# A nanobody against a DUF2591 domain-containing protein

The nanobody covered a patch of a DUF2591 domain-containing protein made of strands, their connecting loops and the edges of nearby helices, where hydrophobic side chains lay among polar ones. Nothing was measured in a lab: the structures and each mutation's effect were computed predictions.

Target sequence: MTEPIKLNKMRTSELTGAALDWAVAKCEGMSRLDERVTSEGVSWAGDFFQPSKHWSEGGPIIERERISTEWSSLWNCWTARDLRNAAFSFTGPTPLIAAMRCFVASRLGEEVEVPDELA

Starting nanobody: EVQVVESGGGLVQPGGSLRLSCAASGFTSSFSSIFIGWYRQAPGNQHERVAIILPGDYIFYPDSVKGRFTISRDNAKNTGYLQMNSLKSEDTAVYYCATRDSTIYSDSDTYWGQGTQVTVSS

This is the structural model for those sequences.
């Protein structure tokens, strides 16, 4: 007996934690038979992919996509922009979160569907 | 043309309250997409961030006002607010509202009001 995974729409600007990491994985085309979706994120072969938390995973995306990040002392947050496709900036409490939101928006737009258990 | 106008300043005794308003006009985007921040400057001091509200639910207060000040917005009226309670003499300053349209990616699109004086003295 198999129920379909329920998806919920979220604004990309509000994604964080496992939901943000899942959306990044989707943009990266990370879909495998051993993929698991849990409340703690998405894993492949027992490894969690957490680009919004780990520089080793998010940094290469920032470099490849040419995402600019900047601390805004005026607005007390990190901002991120893709100047090649700049519609507007994205913000976050860390440069990785801001940058990953920017990346997801560039690929999936300002709203994304995420598994309900990650919402 | 974007215009930002603060109001609600005045003279108040310590322990008192004031509510500042930030009326904004001329944005082409929905007001819900507008960054709103309150800043203050006392004579001889640098500007201090007092309260920030961004699109969504991100709100920031520095420790100096946390628990005493509350930022809010009324998107139907294109107005931001700063409720200031339990005022102290060190809150005396000119208060400025700053706004930025989150849908336009330009560092030069922050707009400031002219300021409103808040004076807290016995």
């Amino acid at each position: 007996m198999t129920e379909p995974i329920k998806l919920n729409k979220m604004r990309t600007s509000e994604l964080t934690g496992a939901a943000l990491d899942w959306a990044v994985a989707k943009c990266e085309g990370m879909s495998r038979l051993d993929e698991r979706v849990t409340s703690e994120g998405v894993s492949w072969a027992g490894d969690f992919f957490q680009p919004s938390k780990h520089w080793s995973e998010g940094g290469p995306i920032i470099e490849r996509e040419r995402i600019s990040t900047e601390w805004s002392s005026l607005w007390n947050c990190w901002t991120a922009r893709d100047l090649r496709n700049a519609a507007f900036s994205f913000t976050g409490p860390t440069p990785l979160i801001a940058a990953m939101r920017c990346f997801v928006a560039s690929r999936l737009g300002e709203e994304v569907e995420v598994p309900d258990e990650l919402a | 043309e974007v215009q930002v106008v603060e109001s609600g300043g005045g003279l108040v005794q310590p322990g008192g309250s004031l509510r500042l308003s930030c009326a904004a006009s001329g944005f082409t985007s929905s007001f819900s997409s507008i960054f709103i921040g309150w800043y203050r400057q006392a004579p001889g001091n640098q500007h201090e961030r007092v309260a920030i509200i961004l699109p969504g639910d991100y709100i920031f207060y520095p420790d100096s006002v946390k628990g005493r000040f509350t930022i809010s917005r009324d998107n139907a009226k294109n107005t931001g607010y700063l409720q200031m309670n339990s005022l102290k003499s060190e809150d005396t300053a000119v208060y400025y509202c700053a706004t930025r349209d989150s849908t336009i990616y330009s560092d030069s699109d922050t707009y400031w009001g002219q300021g409103t004086q808040v004076t807290v003295s016995s």

Numbering runs sequentially along each chain, without an antibody scheme, and residues belong to the nanobody unless marked as the target's. Each candidate was made from, and compared with, the best design so far, called the incumbent.

## CDR3 and the residues around target Trp75

The first candidate had leucine in place of Phe35 in CDR1 and of both Ile104 and Tyr105 in CDR3. It was a better predicted binder and became the incumbent. Leu35 kept phenylalanine's packing on target Trp75 and Thr91, and Leu104 gained a backbone hydrogen bond to target Ser89, while Leu105 only grazed target Arg81, where tyrosine had packed. Contacts also appeared with target Arg11, Ser13 and Gly92. No single mutation could be credited.

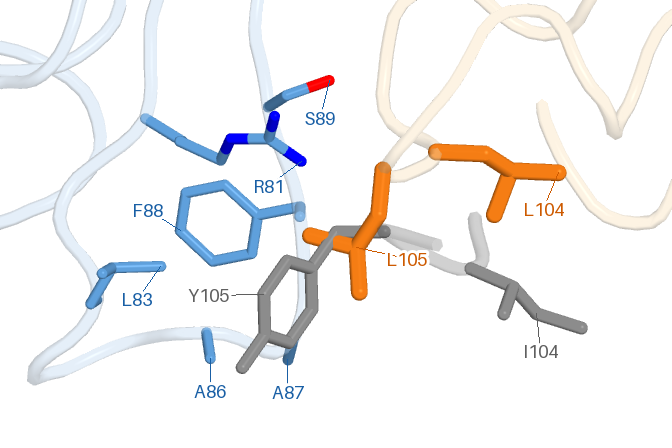
Leucine in place of Tyr105 and Ile104, with old side chains gray, new ones orange, and target residues including Arg81, Phe88 and Ser89 blue. Here and below, any dashes link polar atoms that lie close in one sampled model; a bond that most other predictions lack is treated as absent in the text.

Tryptophan in place of Leu35, with serine in place of Ile52 in CDR2, was predicted to impair binding severely. Both original residues had rested against target Trp75, and the candidate could not be placed reliably. Adding bulk at one position while removing it at the other may have spoiled the fit around that ring.

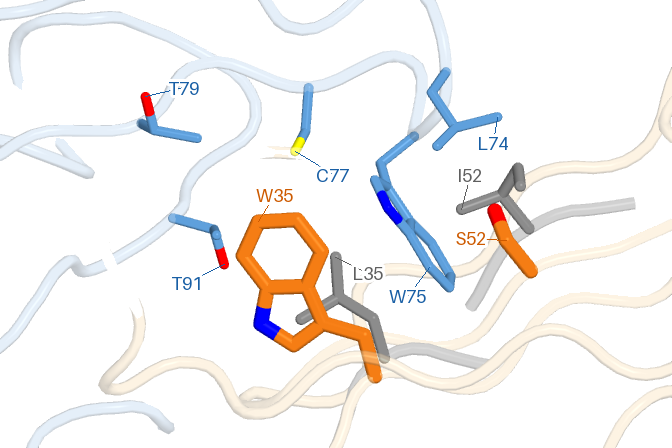
Tryptophan in place of Leu35 and serine in place of Ile52, with target Leu74, Trp75 and Thr91.

With phenylalanine in place of Leu54 in CDR2 and valine in place of Leu105, predicted affinity decreased. Leu54 had lain across target Cys77, Gly92 and Pro93, but the rigid ring kept only the cysteine contact. Val105 packed on target Arg81 and Ala87, apparently too little compensation.

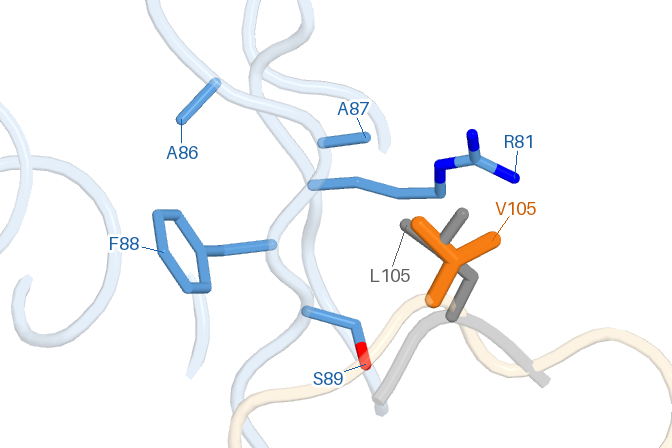
Valine in place of Leu105, with target Arg81, Ala87 and Ser89.

Leucine in place of Gly37 in CDR1 and tryptophan in place of Leu105 were expected to hurt badly. Both turned glancing contacts into packing, Leu37 on target Trp75 and Trp105 on target Arg81 and Ser89. However, framework Tyr39 lost its hydrogen bond and packing with target Leu74, suggesting that the added bulk displaced an existing anchor.

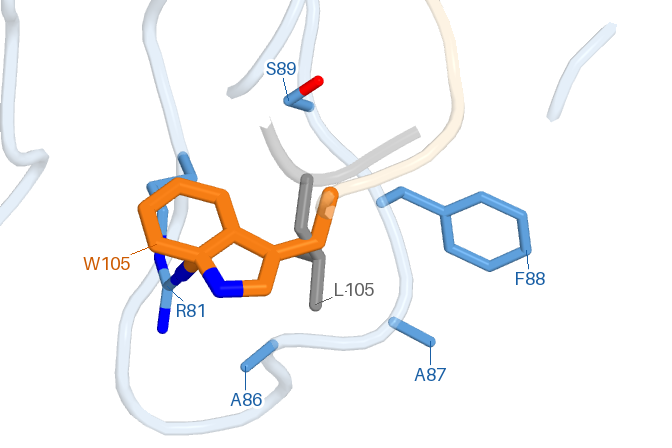
Tryptophan in place of Leu105, with target Arg81, Phe88 and Ser89.

Leucine in place of Ile52 and methionine in place of Thr110 in CDR3 gave a far poorer predicted binder. Ile52 had packed on target Trp75, while Thr110 had touched target Leu74 and hydrogen-bonded to that tryptophan. Methionine lacks threonine's hydroxyl, but without a trustworthy modelled complex the cause remained uncertain.

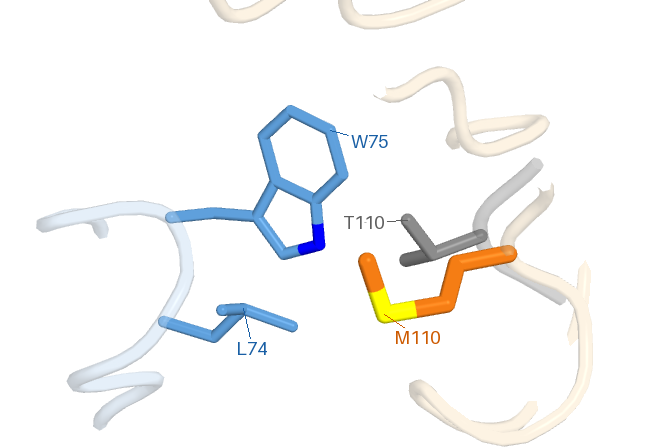
Methionine in place of Thr110, with target Leu74 and Trp75.

Valine in place of Ile36 in CDR1 and glycine in place of Arg100 in CDR3 left predicted affinity about the same, so the incumbent stayed. Position 36 only brushed target Trp75 either way, and glycine gave up arginine's packing on it. Leu104 gained packing on target Phe88, and Ser102 took over its backbone bond to target Ser89, so gains may have offset losses.

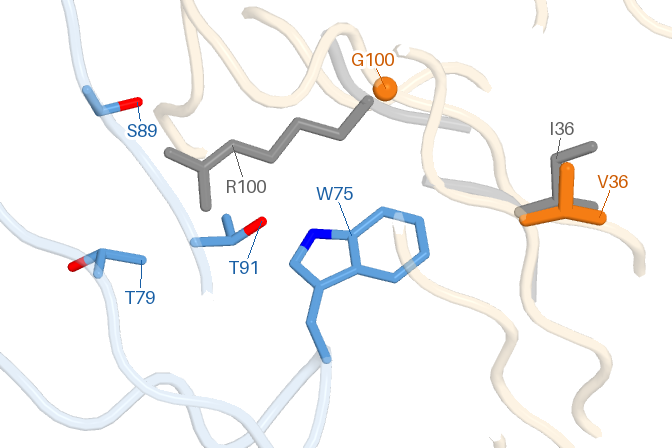
Glycine in place of Arg100 and valine in place of Ile36, with target Trp75, Ser89 and Thr91.

Isoleucine in place of Leu35, together with lysine in place of Gly37, was predicted to impair binding greatly. No dependable binding orientation emerged. Both positions had faced target Trp75, where a long, charged lysine would plausibly be hard to bury, though isoleucine's different branching may also have mattered.

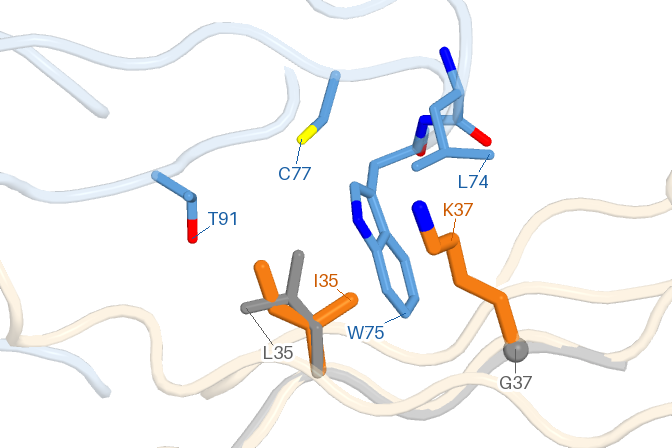
Isoleucine in place of Leu35 and lysine in place of Gly37, overlaid on the earlier design's pose with target Leu74, Trp75 and Thr91.

## CDR3 along the target's strands and loops

Asparagine in place of Ser102 and leucine in place of Thr110, both in CDR3, were expected to hurt. Ser102 had packed on target Thr91, which the larger asparagine only skimmed. Leu110 still packed on target Leu74 and Trp75 but lacked threonine's hydrogen bond, and Leu54 lost contact with target Gly92 and Pro93.

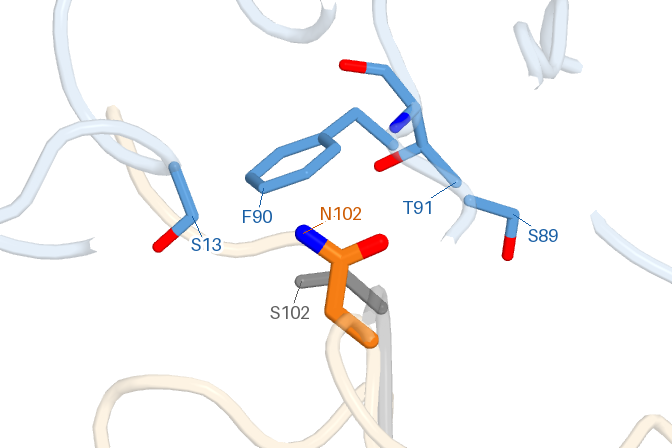
Asparagine in place of Ser102, with target Ser13, Ser89, Phe90 and Thr91.

Lysine in place of Arg100 and tyrosine in place of Leu105 were predicted to improve binding, and both were carried forward. Lysine packed on target Trp75 as arginine had. The restored tyrosine replaced leucine's faint contacts with packing on target Arg81 and Ser89 and a hydrogen bond to target Glu70. A ring with a polar tip seemed well suited to this charged patch, although its contribution was not isolated.

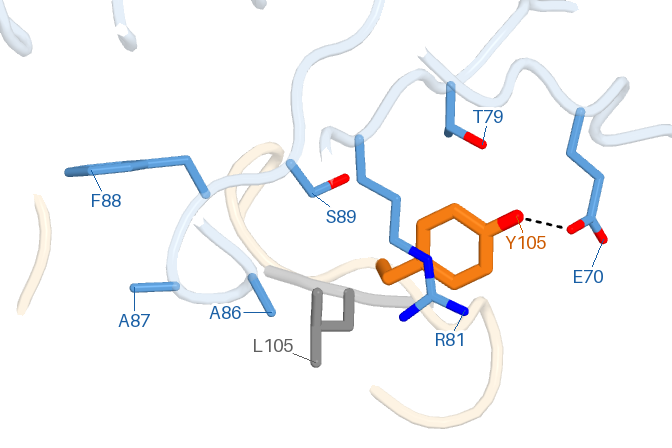
Tyrosine in place of Leu105, with target Glu70, Arg81 and Ser89.

With valine in place of Ile36 and glutamate in place of Asp107 in CDR3, predicted affinity increased, giving a new incumbent. Val36 remained marginal to target Trp75, and Glu107 gave up aspartate's hydrogen bond to target Ser72 and packing on target Leu74, so the local contacts did not explain the gain. The loops may have settled differently: Ser33 gained a hydrogen bond to target Glu14, Leu104 packed on target Phe88, and Tyr105 paired backbones with target Ala87.

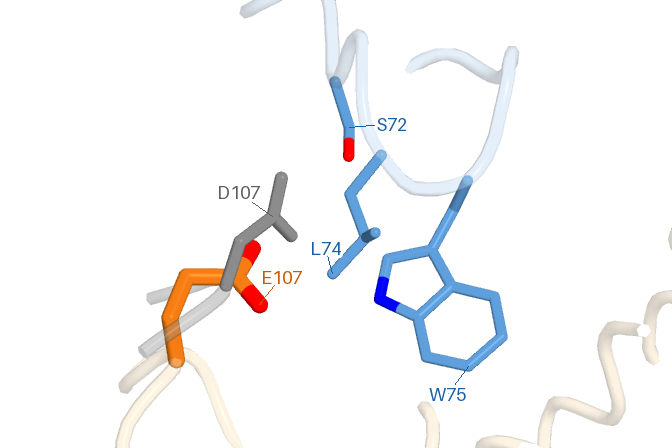
Glutamate in place of Asp107, with target Ser72, Leu74 and Trp75.

## The hydrophobic center and its flanks

Valine in place of Leu35 and glutamine in place of Phe60 in CDR2 made a much poorer predicted binder. Gln60 kept phenylalanine's packing on target Asn76 and added hydrogen bonds to it. The shorter Val35 still met target Trp75 but no longer reached target Thr91, and Ser33 lost its bond to target Glu14.

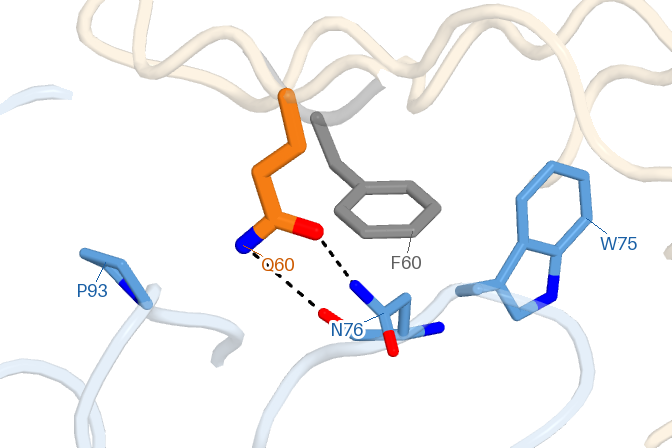
Glutamine in place of Phe60, with target Trp75, Asn76 and Pro93.

Valine in place of Leu35, this time with lysine in place of Thr103 in CDR3, was expected to hurt greatly. Lys103 preserved the backbone pairing with target Ser89 and added a salt bridge to target Glu110. Again Val35 fell short of target Thr91 and Ser33 released target Glu14. The repeated pattern made valine the likely culprit, though it was never tried alone.

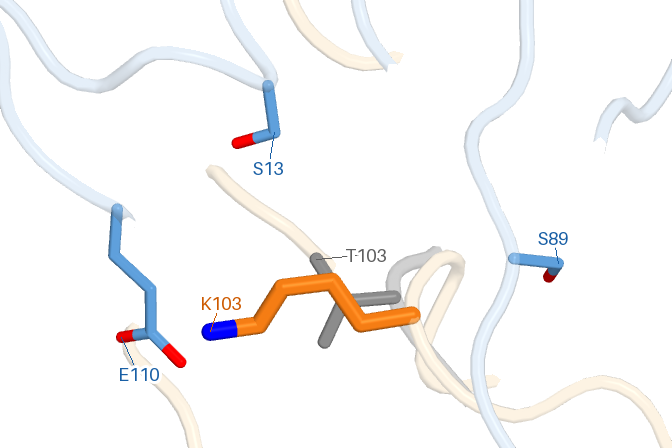
Lysine in place of Thr103, with target Ser13, Ser89 and Glu110.

The next candidate had leucine in place of Ile52 and threonine in place of Tyr58 in CDR2, plus isoleucine in place of Thr99 in CDR3. Predicted affinity decreased sharply. Tyr58 had spanned target Thr16, Pro93 and Ile97, whereas threonine reached only the proline, and Leu54 lost packing nearby. Leu52 kept target Trp75 and added target Asn76, while position 99 stayed peripheral. Thinner CDR2 coverage was a plausible cause.

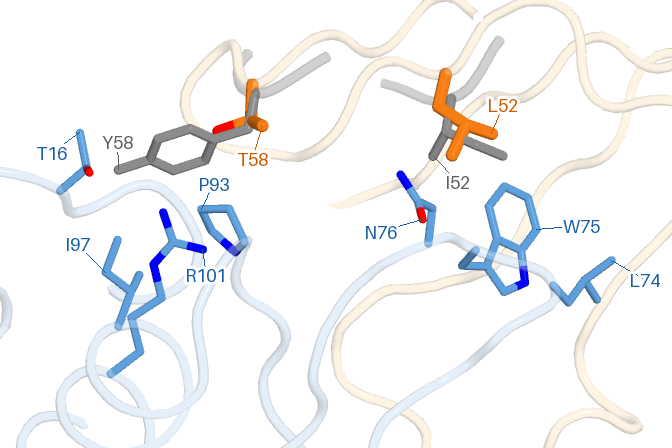
Threonine in place of Tyr58 and leucine in place of Ile52, with target Thr16, Trp75, Pro93 and Ile97.

Tryptophan in place of Tyr105 and tyrosine in place of Glu107 were predicted to impair binding. Trp105 left tyrosine's site by target Glu70 and Arg81 to lie against target Ser72, Trp75, Thr79 and Thr91. Position 107, previously hardly engaged, now packed on target Ala87. CDR3 appeared to have rearranged, with new packing that did not repay the loss.

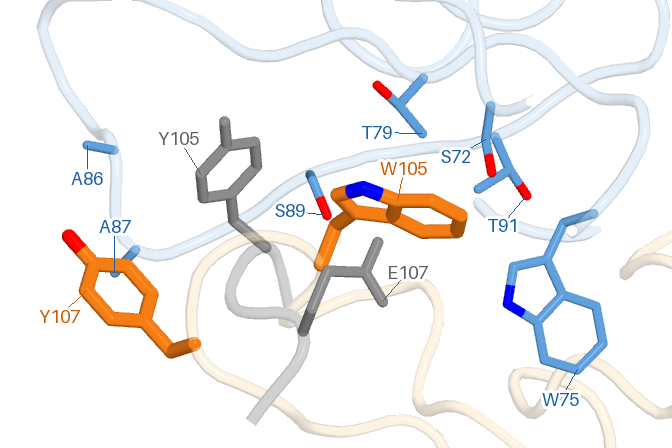
Tryptophan in place of Tyr105 and tyrosine in place of Glu107, with target Ser72, Trp75, Ala87 and Thr91.

Isoleucine in place of Leu54 and arginine in place of Lys100 yielded a poorer predicted binder. Either basic residue packed on target Trp75. Ile54 held target Cys77 and Gly92 but missed target Pro93, perhaps because it branches closer to the backbone, and the bond from Ser33 to target Glu14 disappeared.

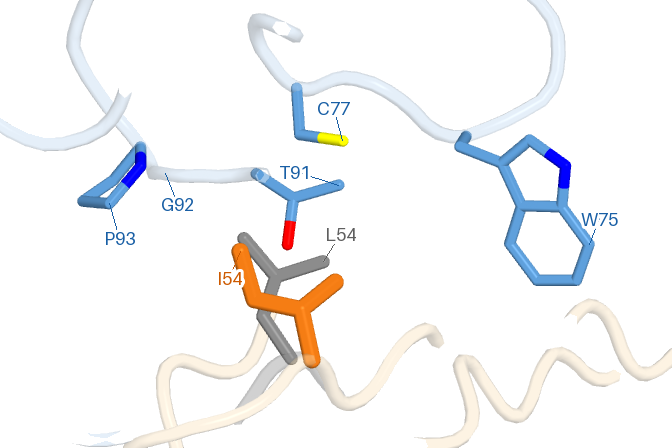
Isoleucine in place of Leu54, with target Cys77, Gly92 and Pro93.

Methionine in place of Val36 and phenylalanine in place of Tyr105 were expected to hurt. Met36, like valine, scarcely met target Trp75. Phe105 retained the packing on target Arg81 and Ser89 but lost the hydrogen bond to target Glu70 and the backbone pairing with target Ala87. This pointed to a role for tyrosine's hydroxyl, without excluding an effect of methionine.

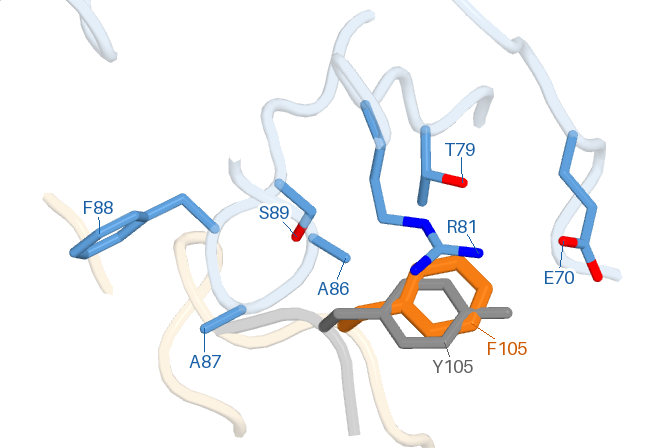
Phenylalanine in place of Tyr105, with target Glu70, Arg81, Ala87 and Ser89.

## The helical edge at target Ser13 and Glu14

With glycine in place of Ser33 and tyrosine in place of Leu35, both in CDR1, predicted affinity decreased steeply. Glycine lost serine's hydrogen bonds to target Ser13 and Glu14. Tyr35 still packed on target Trp75 and Thr91, but Leu54 and Pro55 lost contacts, suggesting that the disturbance spread into CDR2.

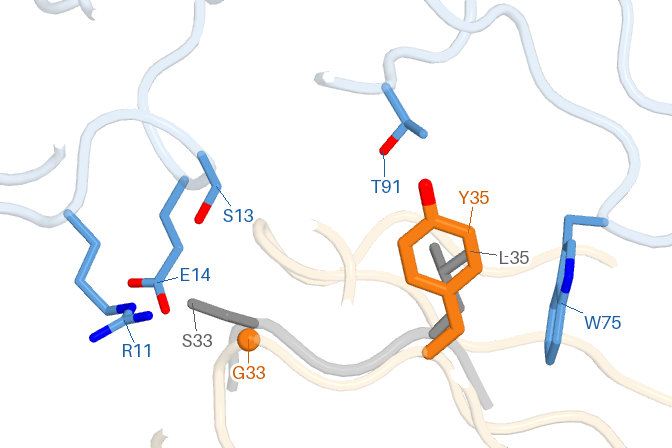
Tyrosine in place of Leu35 and glycine in place of Ser33, with target Ser13, Glu14, Trp75 and Thr91.

Tyrosine in place of Ser32 in CDR1 and tryptophan in place of Gly56 in CDR2 were predicted to impair binding severely. Tyr32 exchanged serine's hydrogen bond to target Glu14 for packing. Where glycine had made little contact, Trp56 covered target Thr91, Gly92, Pro93 and Arg101. Leu35 lost target Thr91 and Leu54 lost target Gly92, so the large ring probably competed with them for the same surface.

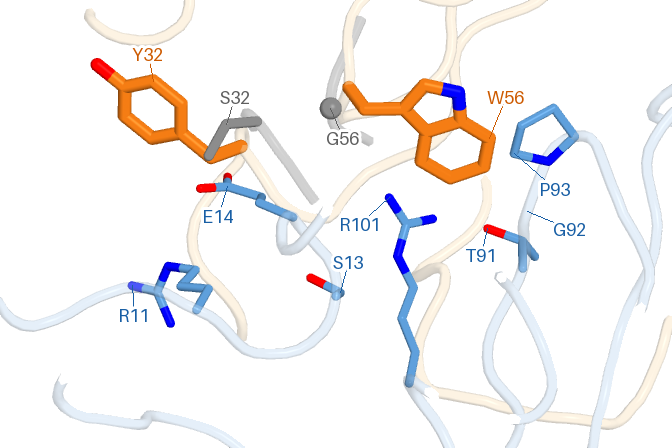
Tryptophan in place of Gly56 and tyrosine in place of Ser32, with target Glu14, Thr91, Gly92 and Arg101.

## The whole interface

The best design overall was the incumbent that gained Val36 and Glu107, a far better predicted binder than the start, with a confidently modelled interface. It also carried Leu35, Lys100 and Leu104, while position 105 had returned to tyrosine.

Final nanobody: EVQVVESGGGLVQPGGSLRLSCAASGFTSSFSSILVGWYRQAPGNQHERVAIILPGDYIFYPDSVKGRFTISRDNAKNTGYLQMNSLKSEDTAVYYCATKDSTLYSESDTYWGQGTQVTVSS

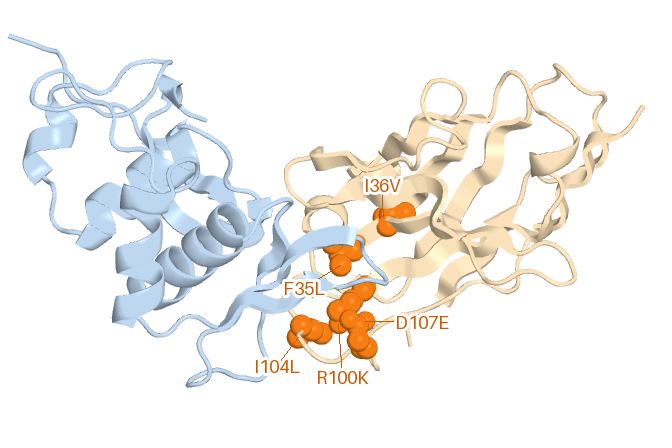
The final complex, with the target pale blue, the nanobody pale orange and side chains that differ from the start as orange spheres.

The predictions favored a close-fitting, largely hydrophobic cradle for target Leu74 and Trp75, formed by Leu35, Tyr39, Ile52, Ala98, Lys100 and Trp112, with Arg49 and Phe60 holding target Asn76. They favored leucine at 35 to bridge target Trp75 and Thr91, leucine at 54 to span target Cys77, Gly92 and Pro93, and a broad ring at 58.

Around that center, they favored small hydrogen-bonding side chains at 32 and 33 facing target Glu14, a CDR3 backbone bonded to target Ser89, and tyrosine at 105 to reach both target Glu70 and target Arg81.

Because mutations came in groups, these preferences remain inferences. The predictions argued against enlarging Gly37 or Gly56, shortening Leu35, putting tryptophan at 105, or making Thr110 large and hydrophobic. Extra packing, hydrogen bonds and even a salt bridge often accompanied lower predicted affinity when established contacts were lost in exchange.